# A nanobody against a bacterial HicB-like antitoxin

The target is a bacterial protein containing a HicB-like antitoxin domain.

Target sequence: MIDLPYSLVIEATEDPTFFGFYSPELEGFTGVGHSVEDCLYQARWGMREHVELLRGRSLPVPPESPDPVVTLRNESRPSVA

Starting nanobody, numbered sequentially like the target: QVQLVESGGGMVQPGGSLRLSCAASGFTIGDYSMSWVRRAPGKGPEWVSTIIWRGGFTYYADSVKGRFTISRDNAKNTLYLQMNSLKPEDTALYYCARSDSNISYGLLAEHWGQGTQVTVSS

Backbone model:
Amino acid sequence: MIDLPYSLVIEATEDPTFFGFYSPELEGFTGVGHSVEDCLYQARWGMREHVELLRGRSLPVPPESPDPVVTLRNESRPSVA
Amino acid sequence: QVQLVESGGGMVQPGGSLRLSCAASGFTIGDYSMSWVRRAPGKGPEWVSTIIWRGGFTYYADSVKGRFTISRDNAKNTLYLQMNSLKPEDTALYYCARSDSNISYGLLAEHWGQGTQVTVSS
């Protein structure tokens, strides 16, 4: 079981080994992974690190989601290269 | 010798547009996730937008969605922020930033420019 403090959106691309992710509740938290599992592992660690960094800078920390959701969808179209 | 130099700021009326540039040297811009962060007078830093190094995913703060567009030109090694429908609340010093990891923490990056001022006033 992967425990996340915030909801996560994972975006698939035409490359089956390239996914983007972000959190709708933790603004500015973004990343990439090579699989859904990789994105989840990175998000679990990364969201807590993001919160620690915000606290260390005395910046507002969003309240944790009471029922975080992970969503997998196709990427929004299209990005500029 | 990583260097980021922002430009394109200025004074503009509400509803106006500006395009910010961030010239990068010492690295290839397309190999790193790049962000815009802004700091209004007397306020803490606020994340604006990120473009992810691979695939070109773009993400925006809710306060700028639909008005701002992040982009890059790999041939010119330059990051851009197109700002439309500007509001007085957008007045800030705008920084471009490079993230060195697969995760961008928005407000926290390893390398920063010196910033370019955007002032939106009547």

Every structure and effect described here rests on computational prediction of the interface, not on measurement.

## 1. p.Phe57Ala/p.Ser104Arg

Binder Phe57, in CDR2, lies against target Glu11, Thr13, Phe18, Phe19, Gly20 and Glu75, while Ser104, in CDR3, pairs backbones with target Thr30. The mutant is predicted to impair binding severely, so the starting design remains the current lead. No reliable placement emerges. Losing the ring or crowding in an arginine could each be responsible.

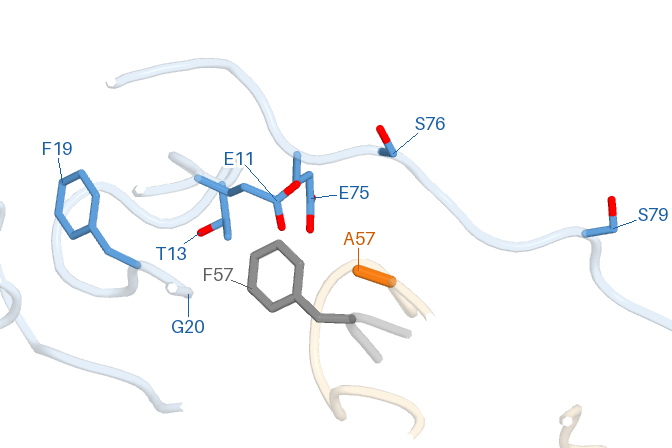
The p.Phe57Ala swap (old side chain gray, new orange) with target Glu11, Thr13, Phe19 and Glu75 (blue). In every panel, a dashed line is a polar contact in that particular model; only those that persist from model to model count as bonds in the text.

## 2. p.Arg54Val

In CDR2, Arg54 forms a salt bridge with target Asp15 and touches Phe18. Predicted binding is essentially unchanged, and the swap is dropped. Valine meets target Phe18 and Val32, suggesting that the salt bridge is dispensable.

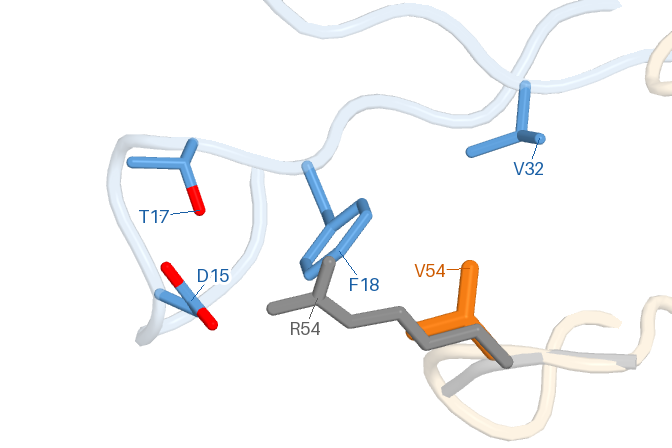
The p.Arg54Val swap with target Asp15, Phe18 and Val32.

## 3. p.Thr58Ser

Thr58 of CDR2 makes no lasting contact with the target. The swap is predicted to be neutral and is not kept. Serine makes none either, so the missing methyl probably matters little.

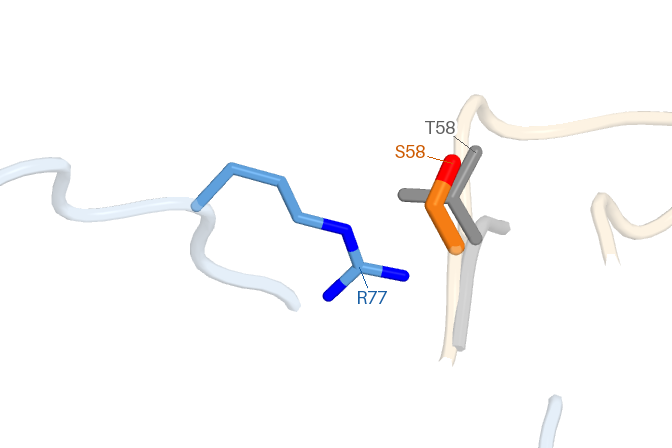
The p.Thr58Ser swap with target Arg57's chain neighbourhood represented by Arg77.

## 4. p.Gly106Tyr

Gly106 of CDR3 shares a backbone hydrogen bond with target Gly28. Tyrosine is predicted to improve binding, and this mutant becomes the current lead. The new residue rests on target Gly28 and His50, while binder Trp53 and Ile103 reach target Phe18 and Phe21, respectively. Added packing apparently outweighs the lost backbone bond.

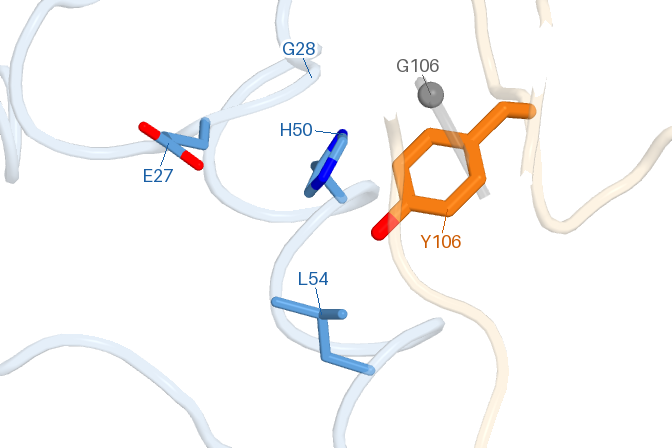
The p.Gly106Tyr swap with target Gly28 and His50.

## 5. p.Ser104Val/p.Leu108Asp

Within CDR3, Ser104 bonds to target Thr30 through backbone and side chain, and Leu108 touches target Leu53. Predicted binding improves, and both swaps enter the current lead. Valine keeps the backbone bond, and aspartate still meets Leu53. Valine's preference for extended conformations may suit pairing with a target strand, but the contacts single out neither swap.

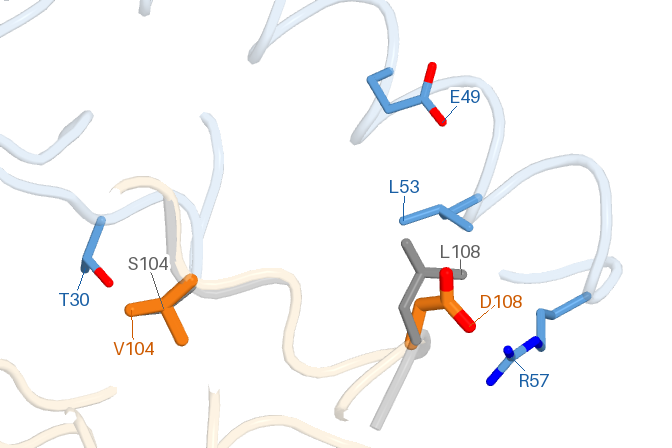
The p.Ser104Val/p.Leu108Asp swaps with target Thr30, Leu53 and Arg57.

## 6. p.Tyr59Leu/p.Asp108Tyr

Tyr59 of CDR2 hydrogen-bonds to target Glu11 and lies against Tyr22 and Thr30; binder Asp108 touches target Leu53. The pair is predicted to impair binding and is discarded. Both positions keep their packing partners, but the Glu11 bond disappears. Leucine may cover the strands less well than a flat ring, though losing the aspartate's charge could also matter.

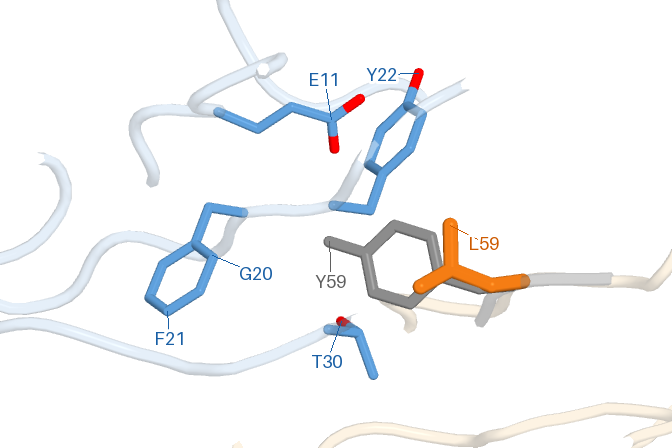
The p.Tyr59Leu swap with target Glu11, Tyr22 and Thr30.

## 7. p.Gly56Tyr/p.Tyr105Glu

Gly56 of CDR2 grazes target Pro78 and Ser79, and Tyr105 of CDR3 leans on the target helix at Glu49 and Leu53. With little predicted change, the current lead stands. Binder Tyr56 reaches target Glu75, Arg77 and Pro78, while Glu105 hydrogen-bonds to target His50. These gains may offset the removal of a ring from the helix.

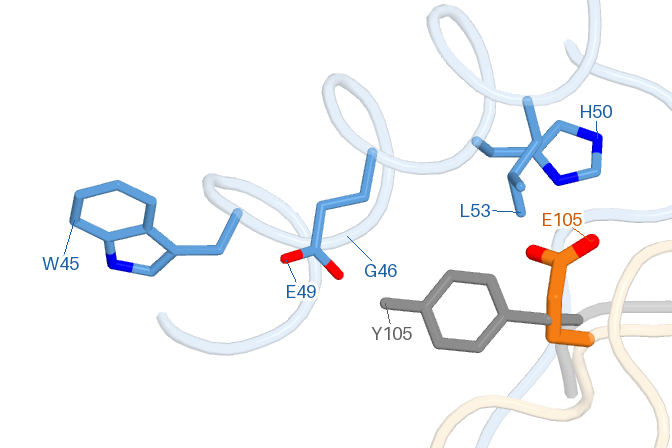
The p.Tyr105Glu swap with target Glu49, His50 and Leu53.

## 8. p.Thr50Val/p.Gly55Thr

In CDR2, Thr50 only brushes target Thr30, as Gly55 does target Phe18 and Glu75. The prediction is impaired binding, and neither swap is kept. Valine settles against target Thr30 and threonine against Thr13 and Phe18, but binder Phe57 loses Phe18. The branched threonine may disturb a turn that favors glycine.

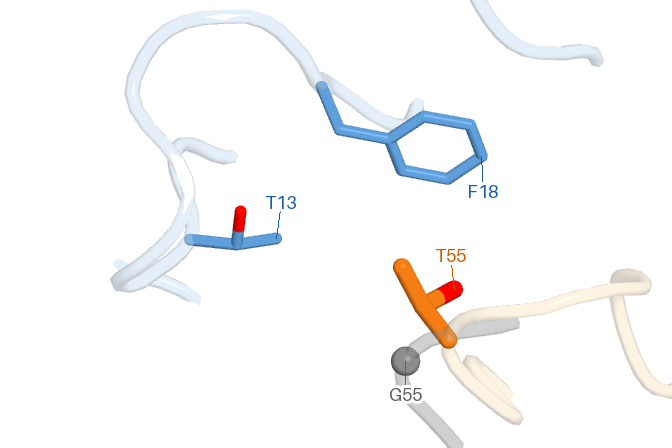
The p.Gly55Thr swap with target Thr13 and Phe18.

## 9. p.Tyr105Asn/p.Tyr106Gly

Binder Tyr105 contacts target Glu49 and Leu53, and Tyr106 contacts target Gly28 and His50. Removing both rings is predicted to impair binding, so they stay. Asparagine bonds to His50 and glycine regains the Gly28 backbone bond, yet binder Leu107 leaves target Leu53, Leu54 and Leu59. Polar bonds seem a poor substitute for this hydrophobic packing.

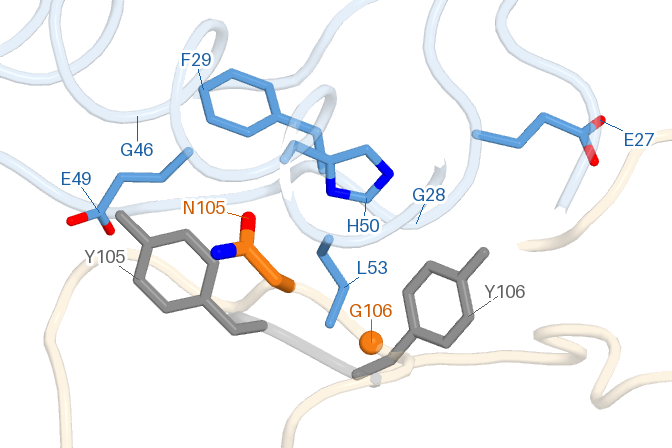
The p.Tyr105Asn/p.Tyr106Gly swaps with target Gly28, Glu49, His50 and Leu53.

## 10. p.Arg54Lys/p.Tyr59Phe

Binder Arg54 pairs with target Asp15, and binder Tyr59 hydrogen-bonds to target Glu11. Predicted binding holds steady, and the current lead is retained. Lysine preserves the salt bridge; phenylalanine gives up the hydrogen bond but still covers target Tyr22 and Thr30. The ring appears more important than its hydroxyl.

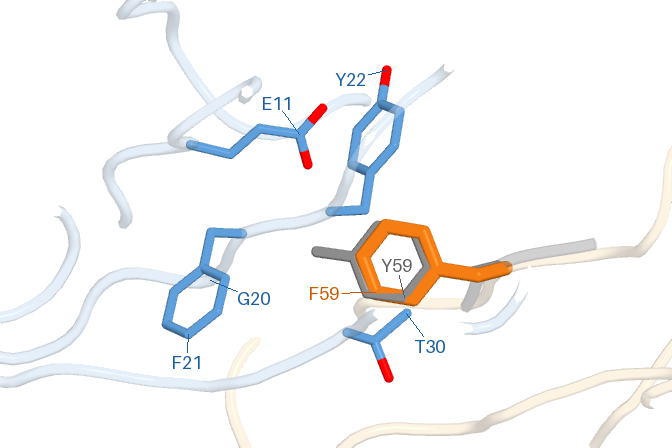
The p.Tyr59Phe swap with target Glu11, Tyr22 and Thr30.

## 11. p.Val104Ser/p.Tyr106Gly

Binder Val104 pairs backbones with target Thr30, while Tyr106 sits on target Gly28 and His50. Reverting both is predicted to impair binding greatly, and the mutant is set aside. Both restored residues make backbone bonds, but binder Leu107 again loses the three target leucines. Mutant 9 shares the glycine, suggesting that Tyr106 helps position its neighbor.

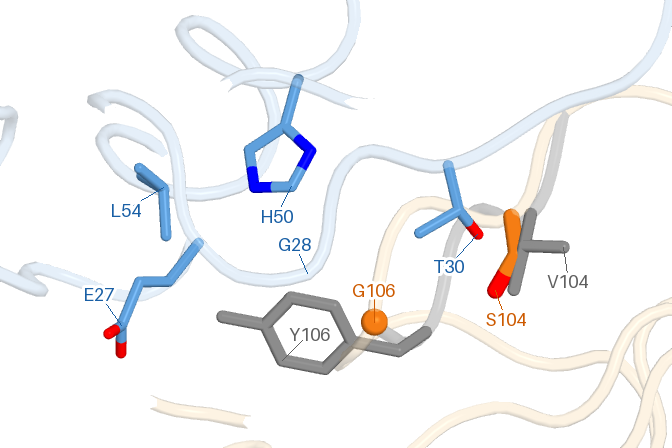
The p.Val104Ser/p.Tyr106Gly swaps with target Gly28, Thr30 and His50.

## 12. p.Tyr59Phe/p.Leu107Ile

Binder Tyr59 bonds to target Glu11. Leu107, in CDR3, nestles among target Leu53, Leu54 and Leu59 and makes a backbone hydrogen bond to Arg57. Predicted binding is impaired, leaving the current lead in place. Isoleucine touches Arg57 but loses that bond and Leu59. Since mutant 10 tolerates binder Phe59, isoleucine's different branching is the likelier cause.

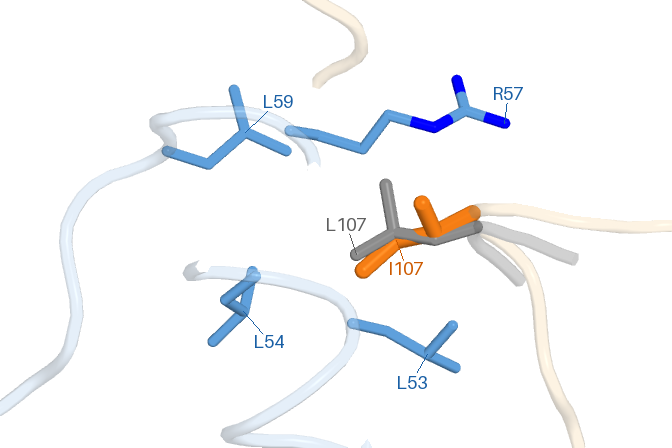
The p.Leu107Ile swap with target Leu53, Leu54, Arg57 and Leu59.

## 13. p.Gly56Thr

Binder Gly56 scarcely reaches target Pro78 and Ser79. No appreciable effect is predicted, and glycine stays. Threonine adds a hydrogen bond to target Glu75, which at the interface rim may merely replace one with water.

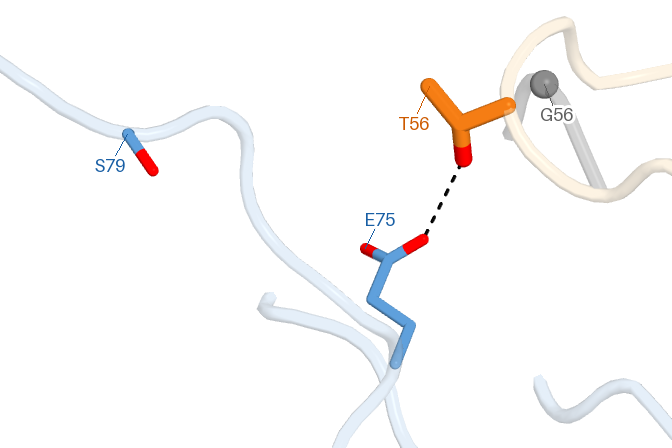
The p.Gly56Thr swap with target Glu75 and Ser79.

## 14. p.Ile103Pro/p.Tyr105Phe

In CDR3, Ile103 touches target Phe29, Gln42 and Trp45, and Tyr105 touches target Glu49 and Leu53. Together the swaps are predicted to improve binding, making this mutant the current lead. Proline adds target Phe21, and phenylalanine adds Trp45, Gly46 and His50. Proline may stiffen the loop while the less polar ring settles closer to the helix, but their contributions are not separated here.

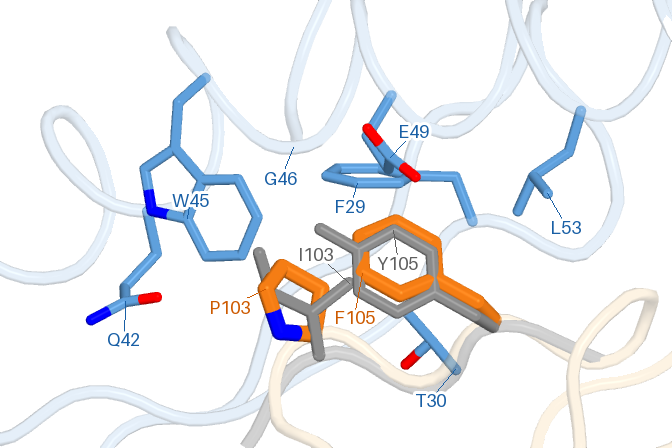
The p.Ile103Pro/p.Tyr105Phe swaps with target Phe29, Gln42, Trp45 and Glu49.

## 15. p.Arg54Lys/p.Tyr59Asn

Binder Arg54 bridges to target Asp15, and Tyr59 spans target Glu11, Tyr22 and Thr30. This mutant is predicted to impair binding and is not adopted. Lysine keeps the bridge, asparagine bonds to Thr30 instead of Glu11, and binder Phe57 loses target Thr13 and Glu75. With lysine tolerated earlier, the missing ring is the probable cause.

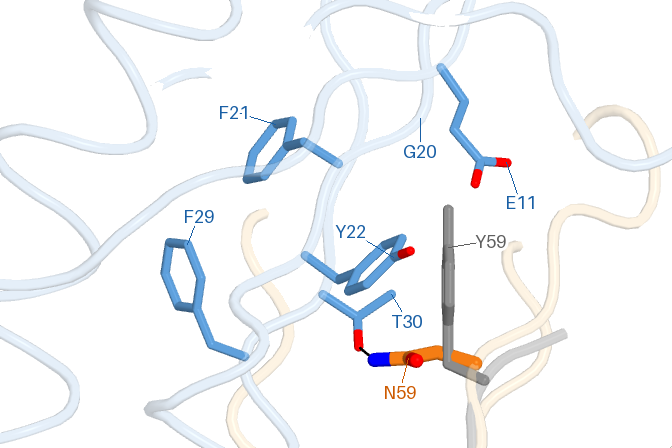
The p.Tyr59Asn swap with target Glu11, Tyr22 and Thr30.

## 16. p.Arg54Phe/p.Phe105Asp

Binder Arg54 contacts target Asp15 and Phe18, while Phe105 covers target Trp45, Gly46, Glu49, His50 and Leu53. A severe impairment of binding is predicted, so the current lead stands. The salt bridge disappears, and aspartate retains only His50 and Leu53. A short carboxylate near Glu49 is plausibly costly. The longer glutamate is tolerated in mutant 7, however, and binder Phe54 may share the blame.

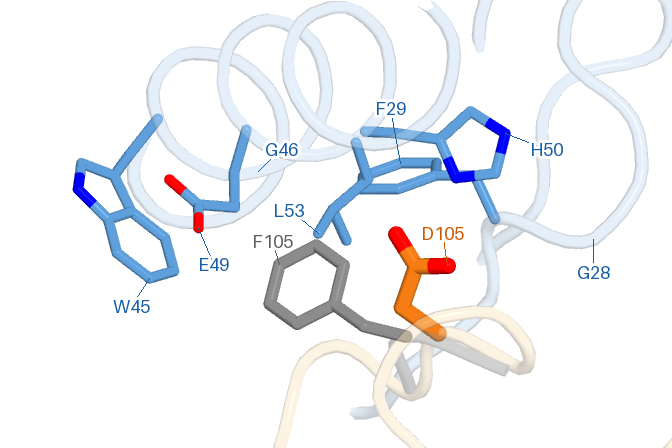
The p.Phe105Asp swap with target Trp45, Glu49, His50 and Leu53.

## 17. p.Leu107Ala

Binder Leu107 fits against target Leu53, Leu54, Arg57 and Leu59. Shortening it is predicted to impair binding, and leucine is retained. Alanine keeps only the backbone bond to Arg57. Binder Tyr106 gains target Leu54 and Asp108 forms a salt bridge with target Arg57, apparently too little to replace the buried leucine.

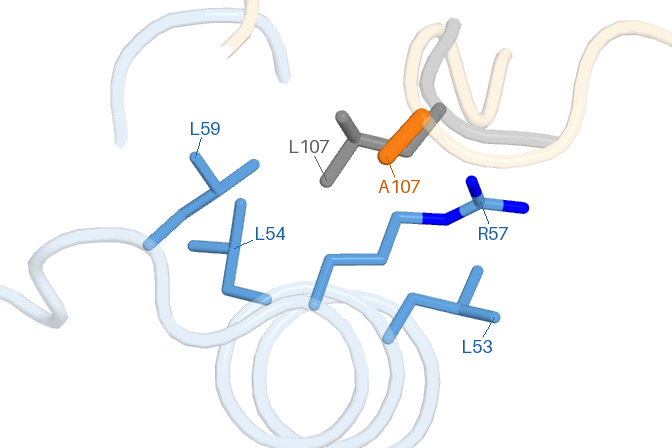
The p.Leu107Ala swap with target Leu53, Leu54, Arg57 and Leu59.

## 18. p.Trp53Ala/p.Gly56Ser

In CDR2, Trp53 leans on target Phe18, and Gly56 has no persistent partner. Predicted binding is much the same, and neither swap is carried forward. Alanine only skims target Phe18 and serine Glu75, while binder Arg54 loses target Asp15 and Phe18. This edge of the interface seems to contribute little.

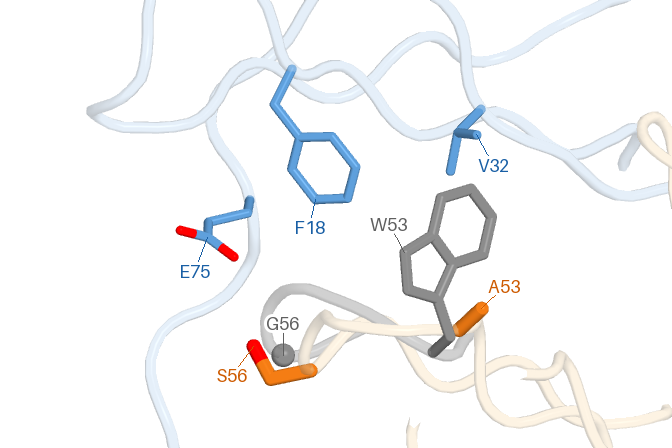
The p.Trp53Ala/p.Gly56Ser swaps with target Phe18, Val32 and Glu75.

## 19. p.Pro103Val

Binder Pro103 lodges among target Phe21, Phe29, Gln42 and Trp45. Valine is predicted to impair binding, so proline stays. The Phe21 contact is lost, although binder Asn102 regains backbone pairing with target Val32. This single swap supports a role for proline itself, perhaps through its shape and rigidity.

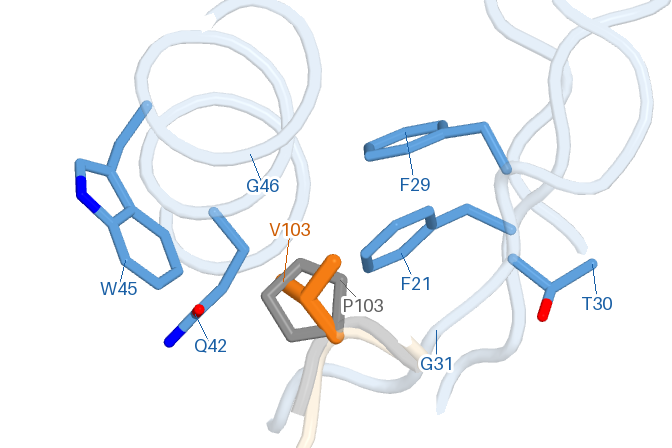
The p.Pro103Val swap with target Phe21, Phe29, Gln42 and Trp45.

## What the target wants from a binder

The best design is mutant 14, which carries p.Ile103Pro/p.Ser104Val/p.Tyr105Phe/p.Gly106Tyr/p.Leu108Asp, all in CDR3. It is predicted to bind far better than the starting nanobody.

Final sequence: QVQLVESGGGMVQPGGSLRLSCAASGFTIGDYSMSWVRRAPGKGPEWVSTIIWRGGFTYYADSVKGRFTISRDNAKNTLYLQMNSLKPEDTALYYCARSDSNPVFYLDAEHWGQGTQVTVSS

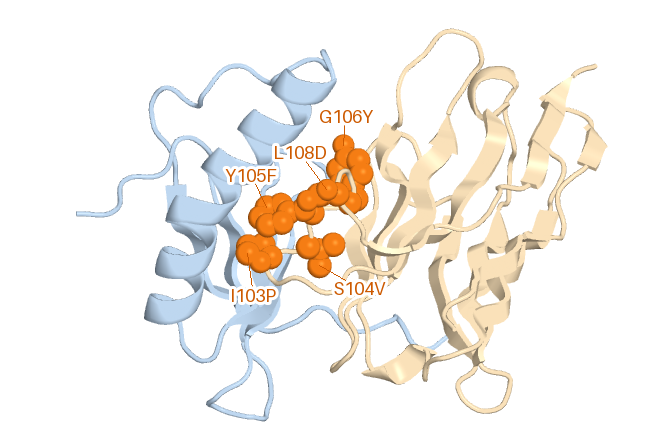
The final complex, with the target pale blue, the binder pale orange and the changed side chains as orange spheres.

The predictions favor a largely hydrophobic CDR3: proline at 103 among the target's aromatic residues, phenylalanine at 105 along its helix, tyrosine at 106 over its Gly28 and His50, and leucine at 107 against its leucine cluster. Binder Val104 and Asp108 are favored as a pair, with the backbone bond from 104 to target Thr30 preserved.

In CDR2, they favor an aromatic ring at 59 and, less certainly, Phe57. Binder positions 53, 54, 56 and 58 accept some swaps without predicted gain.

They disfavor shortening or reshaping binder Leu107 and, on the evidence of paired swaps, glycine at 106, short polar residues at 105 and nonaromatic residues at 59. The combinations p.Phe57Ala/p.Ser104Arg and p.Thr50Val/p.Gly55Thr also fare poorly. On this surface, an added hydrogen bond or salt bridge is seldom predicted to repay the loss of well-fitted nonpolar packing.